Biochemist: What is the target, and where is the site?

Structural biologist: It is the ubiquinone biosynthesis protein COQ4 from Bacteroidota, possibly a single domain of it. The site spans several helices and nearby loops, mixing hydrophobic and charged side chains.

Biochemist: The target sequence is: MYKRIIDLRSRLLVYLTHHLALPVLRIIRKPQVFPYSKKQLLHFPPGTLGRDLVEMLEQNEFELLTHYAKHDMKHIILGYPTTDEGEVSLQAFMLGNRHLSFPVISTILYGIATMPEYWKAFYKAYRRGRKSATISHWQWFEIVHQPTHLLRQNLQNK

The starting minibinder, 63 residues long, is: QEDYDAYQDKLYKEFKELNKRYIELRKEEDDSDDDSEEEEEEELEKLRRKLFALAFRFWMSLD

Computed backbone of the complex, before any changes:
């Protein structure tokens, strides 16, 4: 039964992606392309954001999506997993971090509606975002060379 | 910024293909009554996580 609930949740996300997100993306043009390949990132020193990114991608068997790399890097910096509830927690953090957008709000509503067992975790992520430095203006493509632990320290500094 | 639309179309096709494979694999699991499902469940969960992650990445690209 739990697997059927997770399946239905995933099918809802796929439906929403197909009918809402992808049509909108065809209208919105994103000029920035992540400048590194997986192969280049594998040569980064251990402990850097770029190295941690490619290691996470390979551990999860994900493709590097050059127009979406910022999201993946936020997983590294913030420490939320790529599980269903981890994705919602990340967006709850971003809402508390004062990043208001349709994807953030819709993801949180999706999580509230479909994942009541994680409501406390979402609230904790929101509060953490309120207490953390604002990260939306970070130069995400430039900081890939920096040690992850230093970037996380900067997150704690207000 | 020359082929952003073509790149999106390629990823969308991969998304649709993954979704199709996921649906097919779930039908095979639901139609199966063998007790040795552990490998099929692992493959199904891996595919679901890939599909979810890809869908979510598309969703976040609106941001």
């Amino acid at each position: 039964m739990y697997k059927r609930i997770i399946d239905l949740r995933s099918r809802l996300l796929v439906y929403l992606t197909h009918h809402l997100a992808l049509p909108v993306l065809r209208i919105i043009r994103k000029p920035q392309v992540f400048p590194y390949s997986k192969k280049q990132l594998l040569h980064f020193p251990p402990g850097t954001l770029g190295r941690d990114l490619v290691e996470m991608l390979e551990q999860n068997e994900f493709e590097l999506l050059t127009h979406y790399a910022k999201h993946d890097m936020k997983h590294i910096i913030l420490g939320y997993p790529t599980t269903d509830e981890g994705e919602v927690s990340l967006q709850a953090f971003m809402l508390g971090n004062r990043h208001l957008s349709f994807p953030v709000i819709s993801t949180i509503l999706y999580g509230i509606a479909t994942m009541p067992e994680y409501w406390k975790a979402f609230y904790k992520a929101y509060r953490r975002g309120r207490k953390s430095a604002t990260i939306s203006h970070w130069q995400w493509f430039e900081i890939v060379h920096q040690p992850t632990h230093l970037l996380r320290q900067n997150l704690q500094n207000k | 910024q020359e082929d952003y639309d073509a790149y999106q179309d390629k990823l969308y096709k991969e998304f649709k293909e993954l979704n199709k494979r996921y649906i097919e694999l779930r039908k095979e699991e639901d139609d199966s009554d063998d007790d040795s499902e552990e490998e099929e469940e692992e493959e199904l969960e891996k595919l679901r996580r890939k599909l979810f992650a890809l869908a979510f990445r598309f969703w976040m690209s609106l941001d």

Structural biologist: Nothing here is measured; every structure and every effect on binding is a model's prediction. Each design is compared with the parent sequence, meaning the best one so far.

Biochemist: Take Y7→D, in the binder's first helix. Does it loosen the hold on the target?

Structural biologist: The starting binder has no reliable placement, so Y7 has no contacts to cite. The predicted hold is about the same. The pose stays uncertain with aspartate, and tyrosine is kept.

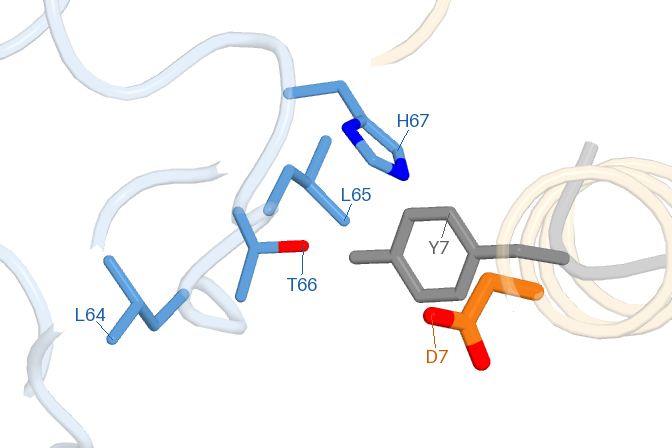
Y7→D near target L65, T66 and H67, with the old side chain gray, the new one orange and target residues blue. Each close-up shows one of several predicted models, with close polar atoms joined by dashes; the text counts only contacts that most of the models share.

Biochemist: Does Y12→F, in the same helix, bind less well than the parent sequence?

Structural biologist: Y12's partners are equally uncertain. The variant is predicted to bind better, and becomes the parent sequence. A credible pose appears, with F12 against target L22, L25 and R26. Dropping the hydroxyl probably suits this largely greasy patch.

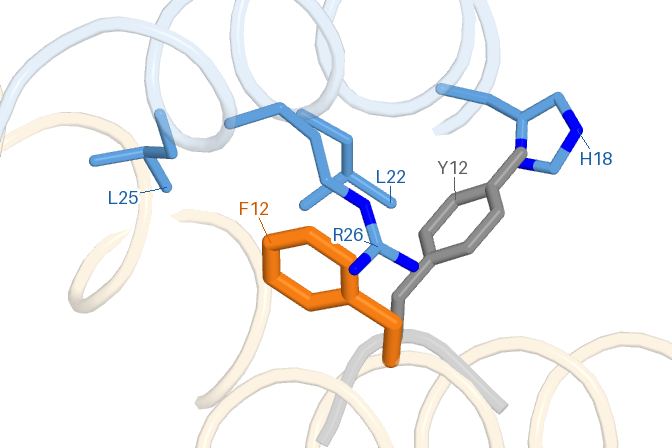
Y12→F beside target L22, L25 and R26.

Biochemist: Characterise D63→K, at the binder's tail.

Structural biologist: D63 hydrogen-bonds to target H99 and S101 and lies against H99 and P103. Predicted binding is impaired. The pose becomes unreliable, perhaps because a long, positive lysine cannot replace a compact hydrogen-bond acceptor.

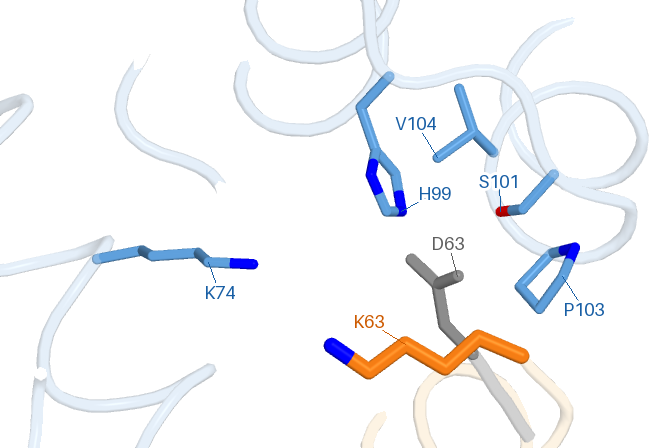
D63→K with target K74, H99, S101 and P103.

Biochemist: Up, down or flat after F15→Y?

Structural biologist: F15, in the first helix, rests on target V14, T17 and L22. Predicted binding goes down. No dependable pose remains; the added hydroxyl may be hard to accommodate on this mostly nonpolar surface.

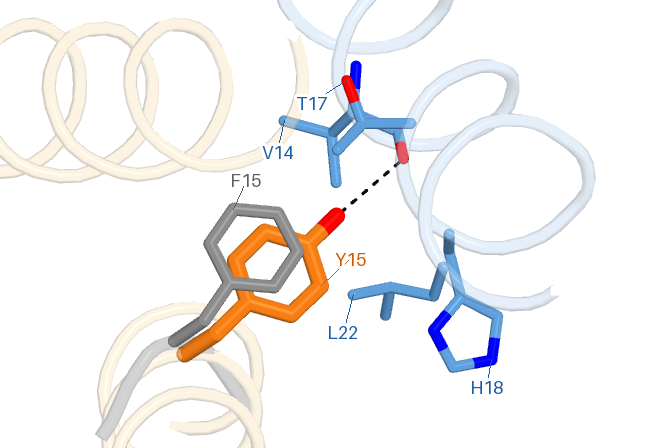
F15→Y among target V14, T17, H18 and L22.

Biochemist: Imagine only R57→F, in the second helix. How would affinity compare?

Structural biologist: R57 forms a salt bridge with target D72, hydrogen-bonds to the E63 backbone and lies along F62 and L65. Expected affinity is lower. Phenylalanine keeps only L65, suggesting that the position needs arginine's polar tip as well as its hydrocarbon stem.

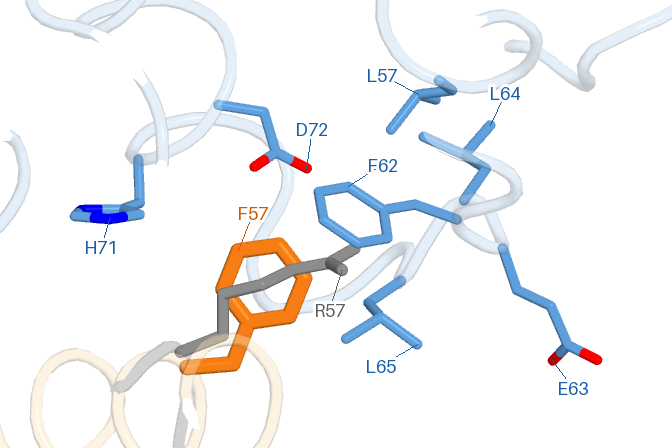
R57→F with target F62, E63, L65 and D72.

Biochemist: Where does S61→I stand against the parent sequence?

Structural biologist: S61, late in the second helix, touches target Y68 and hydrogen-bonds to K30 through its backbone. The variant is predicted to fall behind. Isoleucine reaches target L25, P31 and Y68, but the K30 bond goes. Further off, binder F52 and F56 lose target S10 and L13 respectively, though other contacts form. The extra bulk may displace the helix.

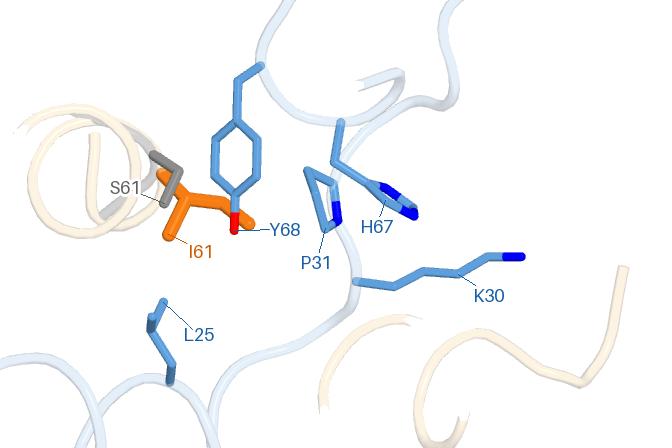
S61→I with target L25, K30, P31 and Y68.

Biochemist: Does D9→N, in the first helix, weaken the grip?

Structural biologist: D9 makes a salt bridge with target R26. The modelled grip is essentially unaffected. Asparagine hydrogen-bonds to the same arginine, which apparently serves about as well. The parent sequence keeps D9.

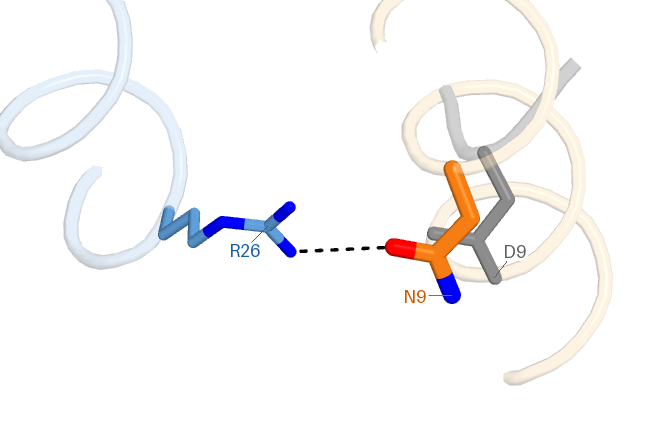
D9→N facing target R26.

Biochemist: Does S61→G bind less well?

Structural biologist: Again the serine starts with target Y68 and the backbone bond to K30. Predicted binding is better, and the mutation is carried forward. Glycine only grazes target L25, I28 and Y68, but binder W59 trades its hydrogen bond to T17 for one to S106 and gains P103. Given the isoleucine result, less bulk here probably lets the helix settle.

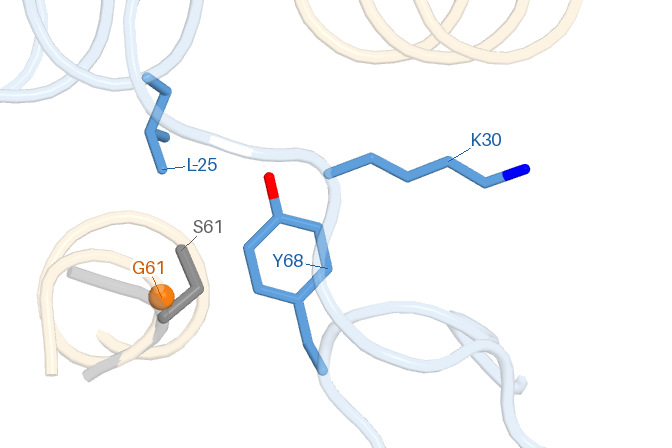
S61→G with target L25, K30 and Y68.

Biochemist: What is the outcome of R48→K, in the second helix?

Structural biologist: R48 lies against target I6 and S10, hydrogen-bonds to S10 and pairs with D84. Predicted binding is severely impaired, and the pose is no longer trustworthy. Positive charge alone seems insufficient; arginine's broad guanidinium can engage both polar partners at once.

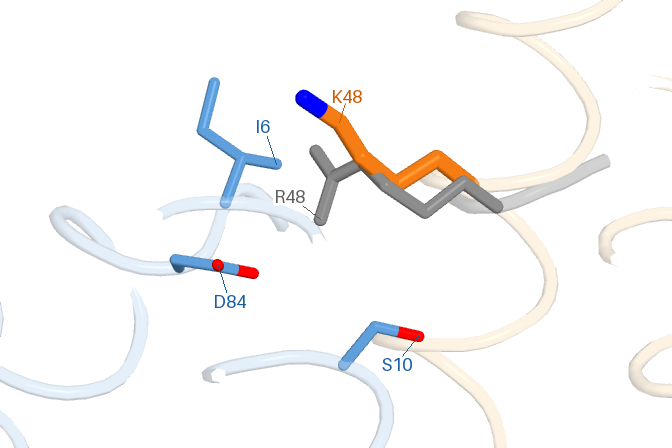
R48→K with target I6, S10 and D84.

Biochemist: F52→V, one turn along: up, down or flat?

Structural biologist: F52 contacts target S10, L13, D84 and Y110. Up, in the prediction, so valine joins the parent sequence. It keeps only S10 and L13, while binder F56 picks up Y110 and binder L11 regains Y68. The smaller side chain may leave its neighbours room to fit.

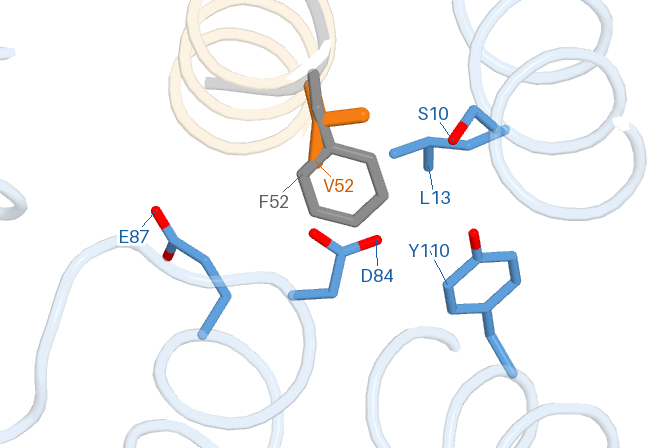
F52→V with target S10, L13, D84 and Y110.

Biochemist: Suppose the only difference is R48→Y. How does affinity compare?

Structural biologist: R48 still holds target I6, S10 and D84, now with the like-charged R9 nearby. Predicted affinity is far lower. Tyrosine touches S10 and hydrogen-bonds to D84, but loses I6, the S10 hydrogen bond and the salt bridge. Removing the possible repulsion from R9 apparently cannot compensate.

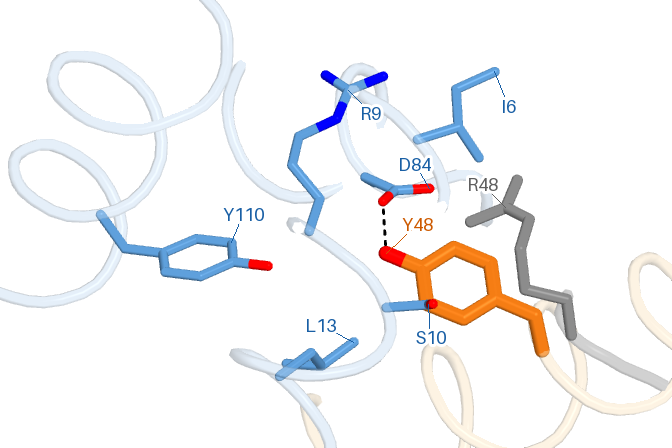
R48→Y with target I6, R9, S10 and D84.

Biochemist: Where does L51→I, also in the second helix, stand?

Structural biologist: L51 leans on target V14. The design is predicted to be level with the parent sequence, which stays. Isoleucine only brushes V14, and binder R26 loses its salt bridge to target D7, so neither contact seems decisive.

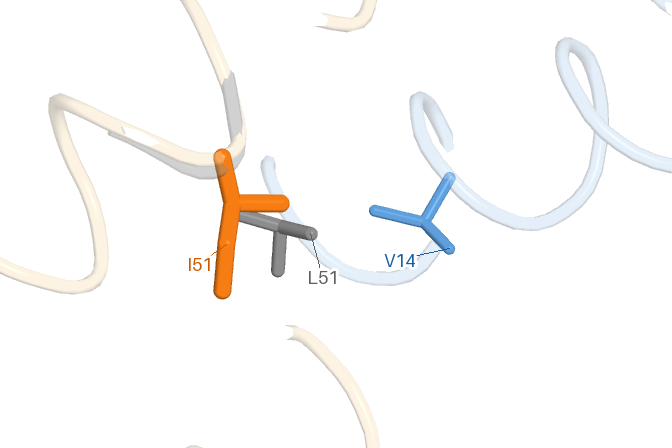
L51→I next to target V14.

Biochemist: Does its neighbour K50→V reduce the hold?

Structural biologist: K50 lies against target E61 and forms a salt bridge with it. The computed hold hardly changes, and lysine stays. Valine just skims target F62. The lost ion pair may be worth little, as is common for those exposed to water.

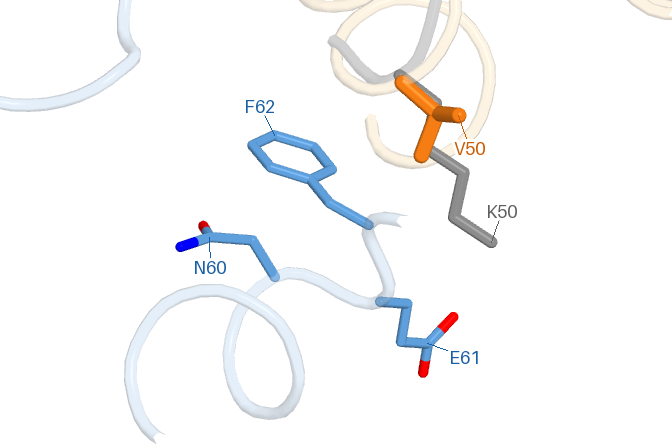
K50→V near target E61 and F62.

Biochemist: Does R48→S bind less well than the parent sequence?

Structural biologist: The arginine spans target I6, S10 and D84, close to R9. Yes, predicted binding is far weaker. Serine scarcely reaches S10 and misses D84. Taken with lysine and tyrosine, this suggests that reach, charge and hydrogen-bond geometry are needed together.

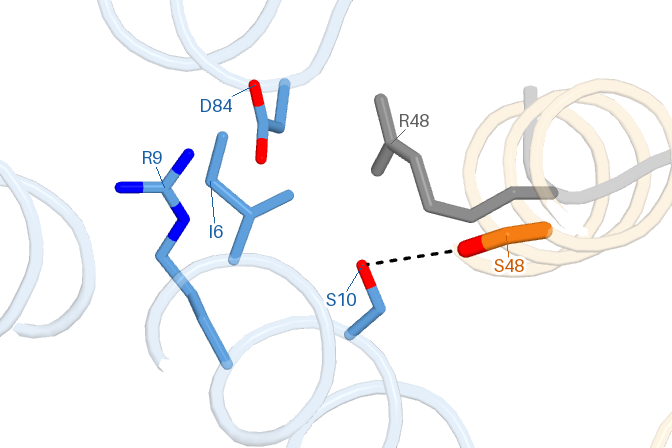
R48→S with target I6, R9, S10 and D84.

Biochemist: Characterise F58→I, in the second helix.

Structural biologist: F58 sits against target T17, L22, L25 and Y68. Predicted binding is improved, and this becomes the parent sequence. Isoleucine retains just T17 and L22, and the first helix rearranges its contacts. Binder Y4 gains target L25 and a hydrogen bond to Y68, and binder D5 pairs with target R26, while binder F12 lets go of L25 and R26. Removing the ring plausibly makes room for this arrangement.

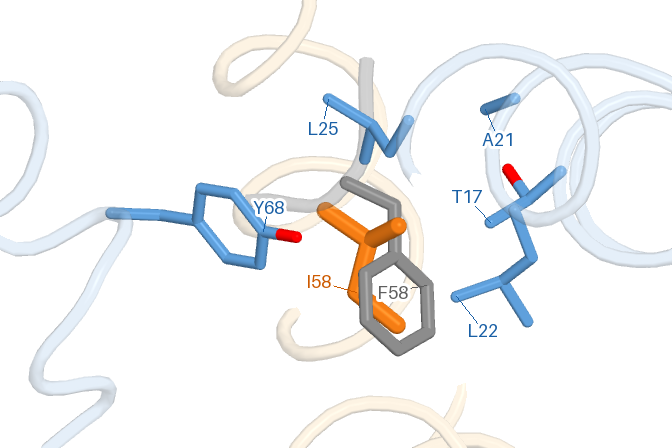
F58→I with target T17, L22, L25 and Y68.

Biochemist: Which way does binding move after N19→D, in the first helix?

Structural biologist: N19 touches target V14. Down, by prediction. Aspartate keeps V14 and adds a salt bridge to target R11 and a hydrogen bond to H18, so the local contacts do not explain it. The cost may lie further off, where binder Y4 loses target L25 and binder D5 loses target R26.

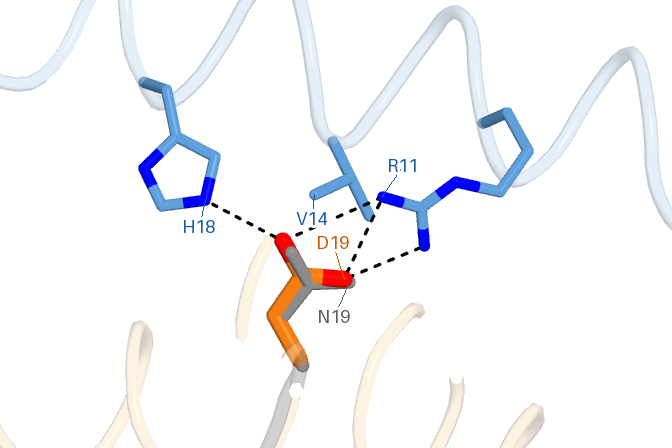
N19→D with target R11, V14 and H18.

Biochemist: Imagine changing only D63→Y. What happens to affinity?

Structural biologist: D63 now has a salt bridge to target K74 and a backbone hydrogen bond to K30, besides its contacts with H99, S101 and P103. Expected affinity is much lower. Tyrosine keeps only P103. As with lysine, the likely problem is losing a small carboxylate that fits among hydrogen-bond donors.

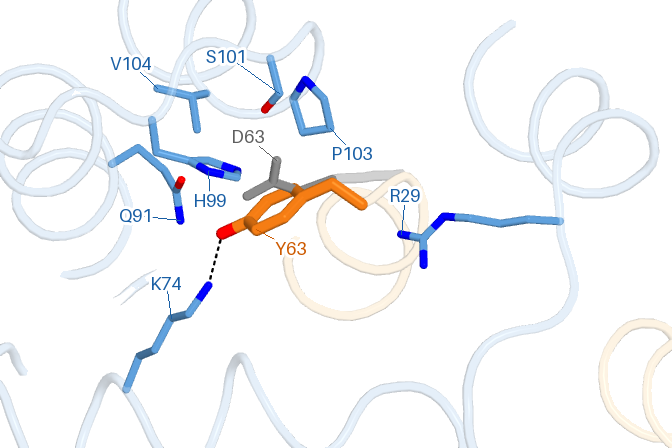
D63→Y with target K74, H99, S101 and P103.

Biochemist: Which design is best overall?

Structural biologist: The one carrying Y12→F, S61→G, F52→V and F58→I. It is predicted to bind far better than the start, with a confidently modelled interface.

Its sequence is: QEDYDAYQDKLFKEFKELNKRYIELRKEEDDSDDDSEEEEEEELEKLRRKLVALAFRIWMGLD

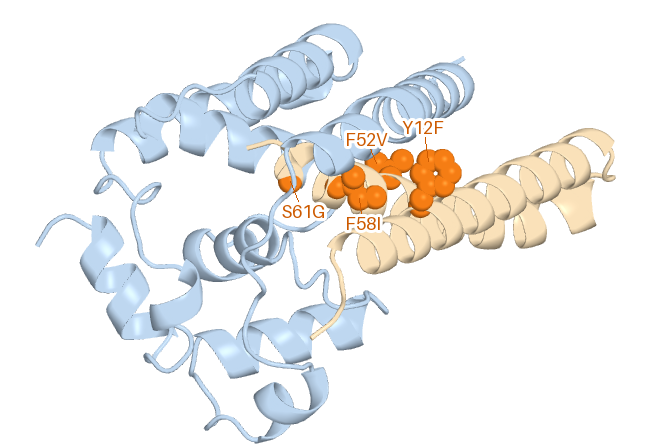
The final complex, with the target pale blue, the binder pale orange and side chains that differ from the start as orange spheres.

Biochemist: So what does this target want from a binder?

Structural biologist: The predictions favor three charged anchors: arginine at binder position 48 for target S10 and D84, arginine at 57 for D72 and the E63 backbone, and aspartate at 63 for K74, H99 and S101. Every replacement tried at these positions lowers predicted binding, whereas the charges at binder 9 and 50 seem dispensable.

On the target's helix around V14, T17, H18 and L22, they favor phenylalanine over tyrosine at binder 12 and 15. Binder Y4, F56, W59, M60 and L62 also make extensive contacts, though no mutation tests them.

Beside these, the predictions favor less bulk: valine at binder 52, isoleucine at 58 and glycine at 61. They argue against aromatic rings at 52 and 58, a branched side chain at 61 and aspartate at 19. Extra contacts at one residue appear to help little if its neighbours lose their fit.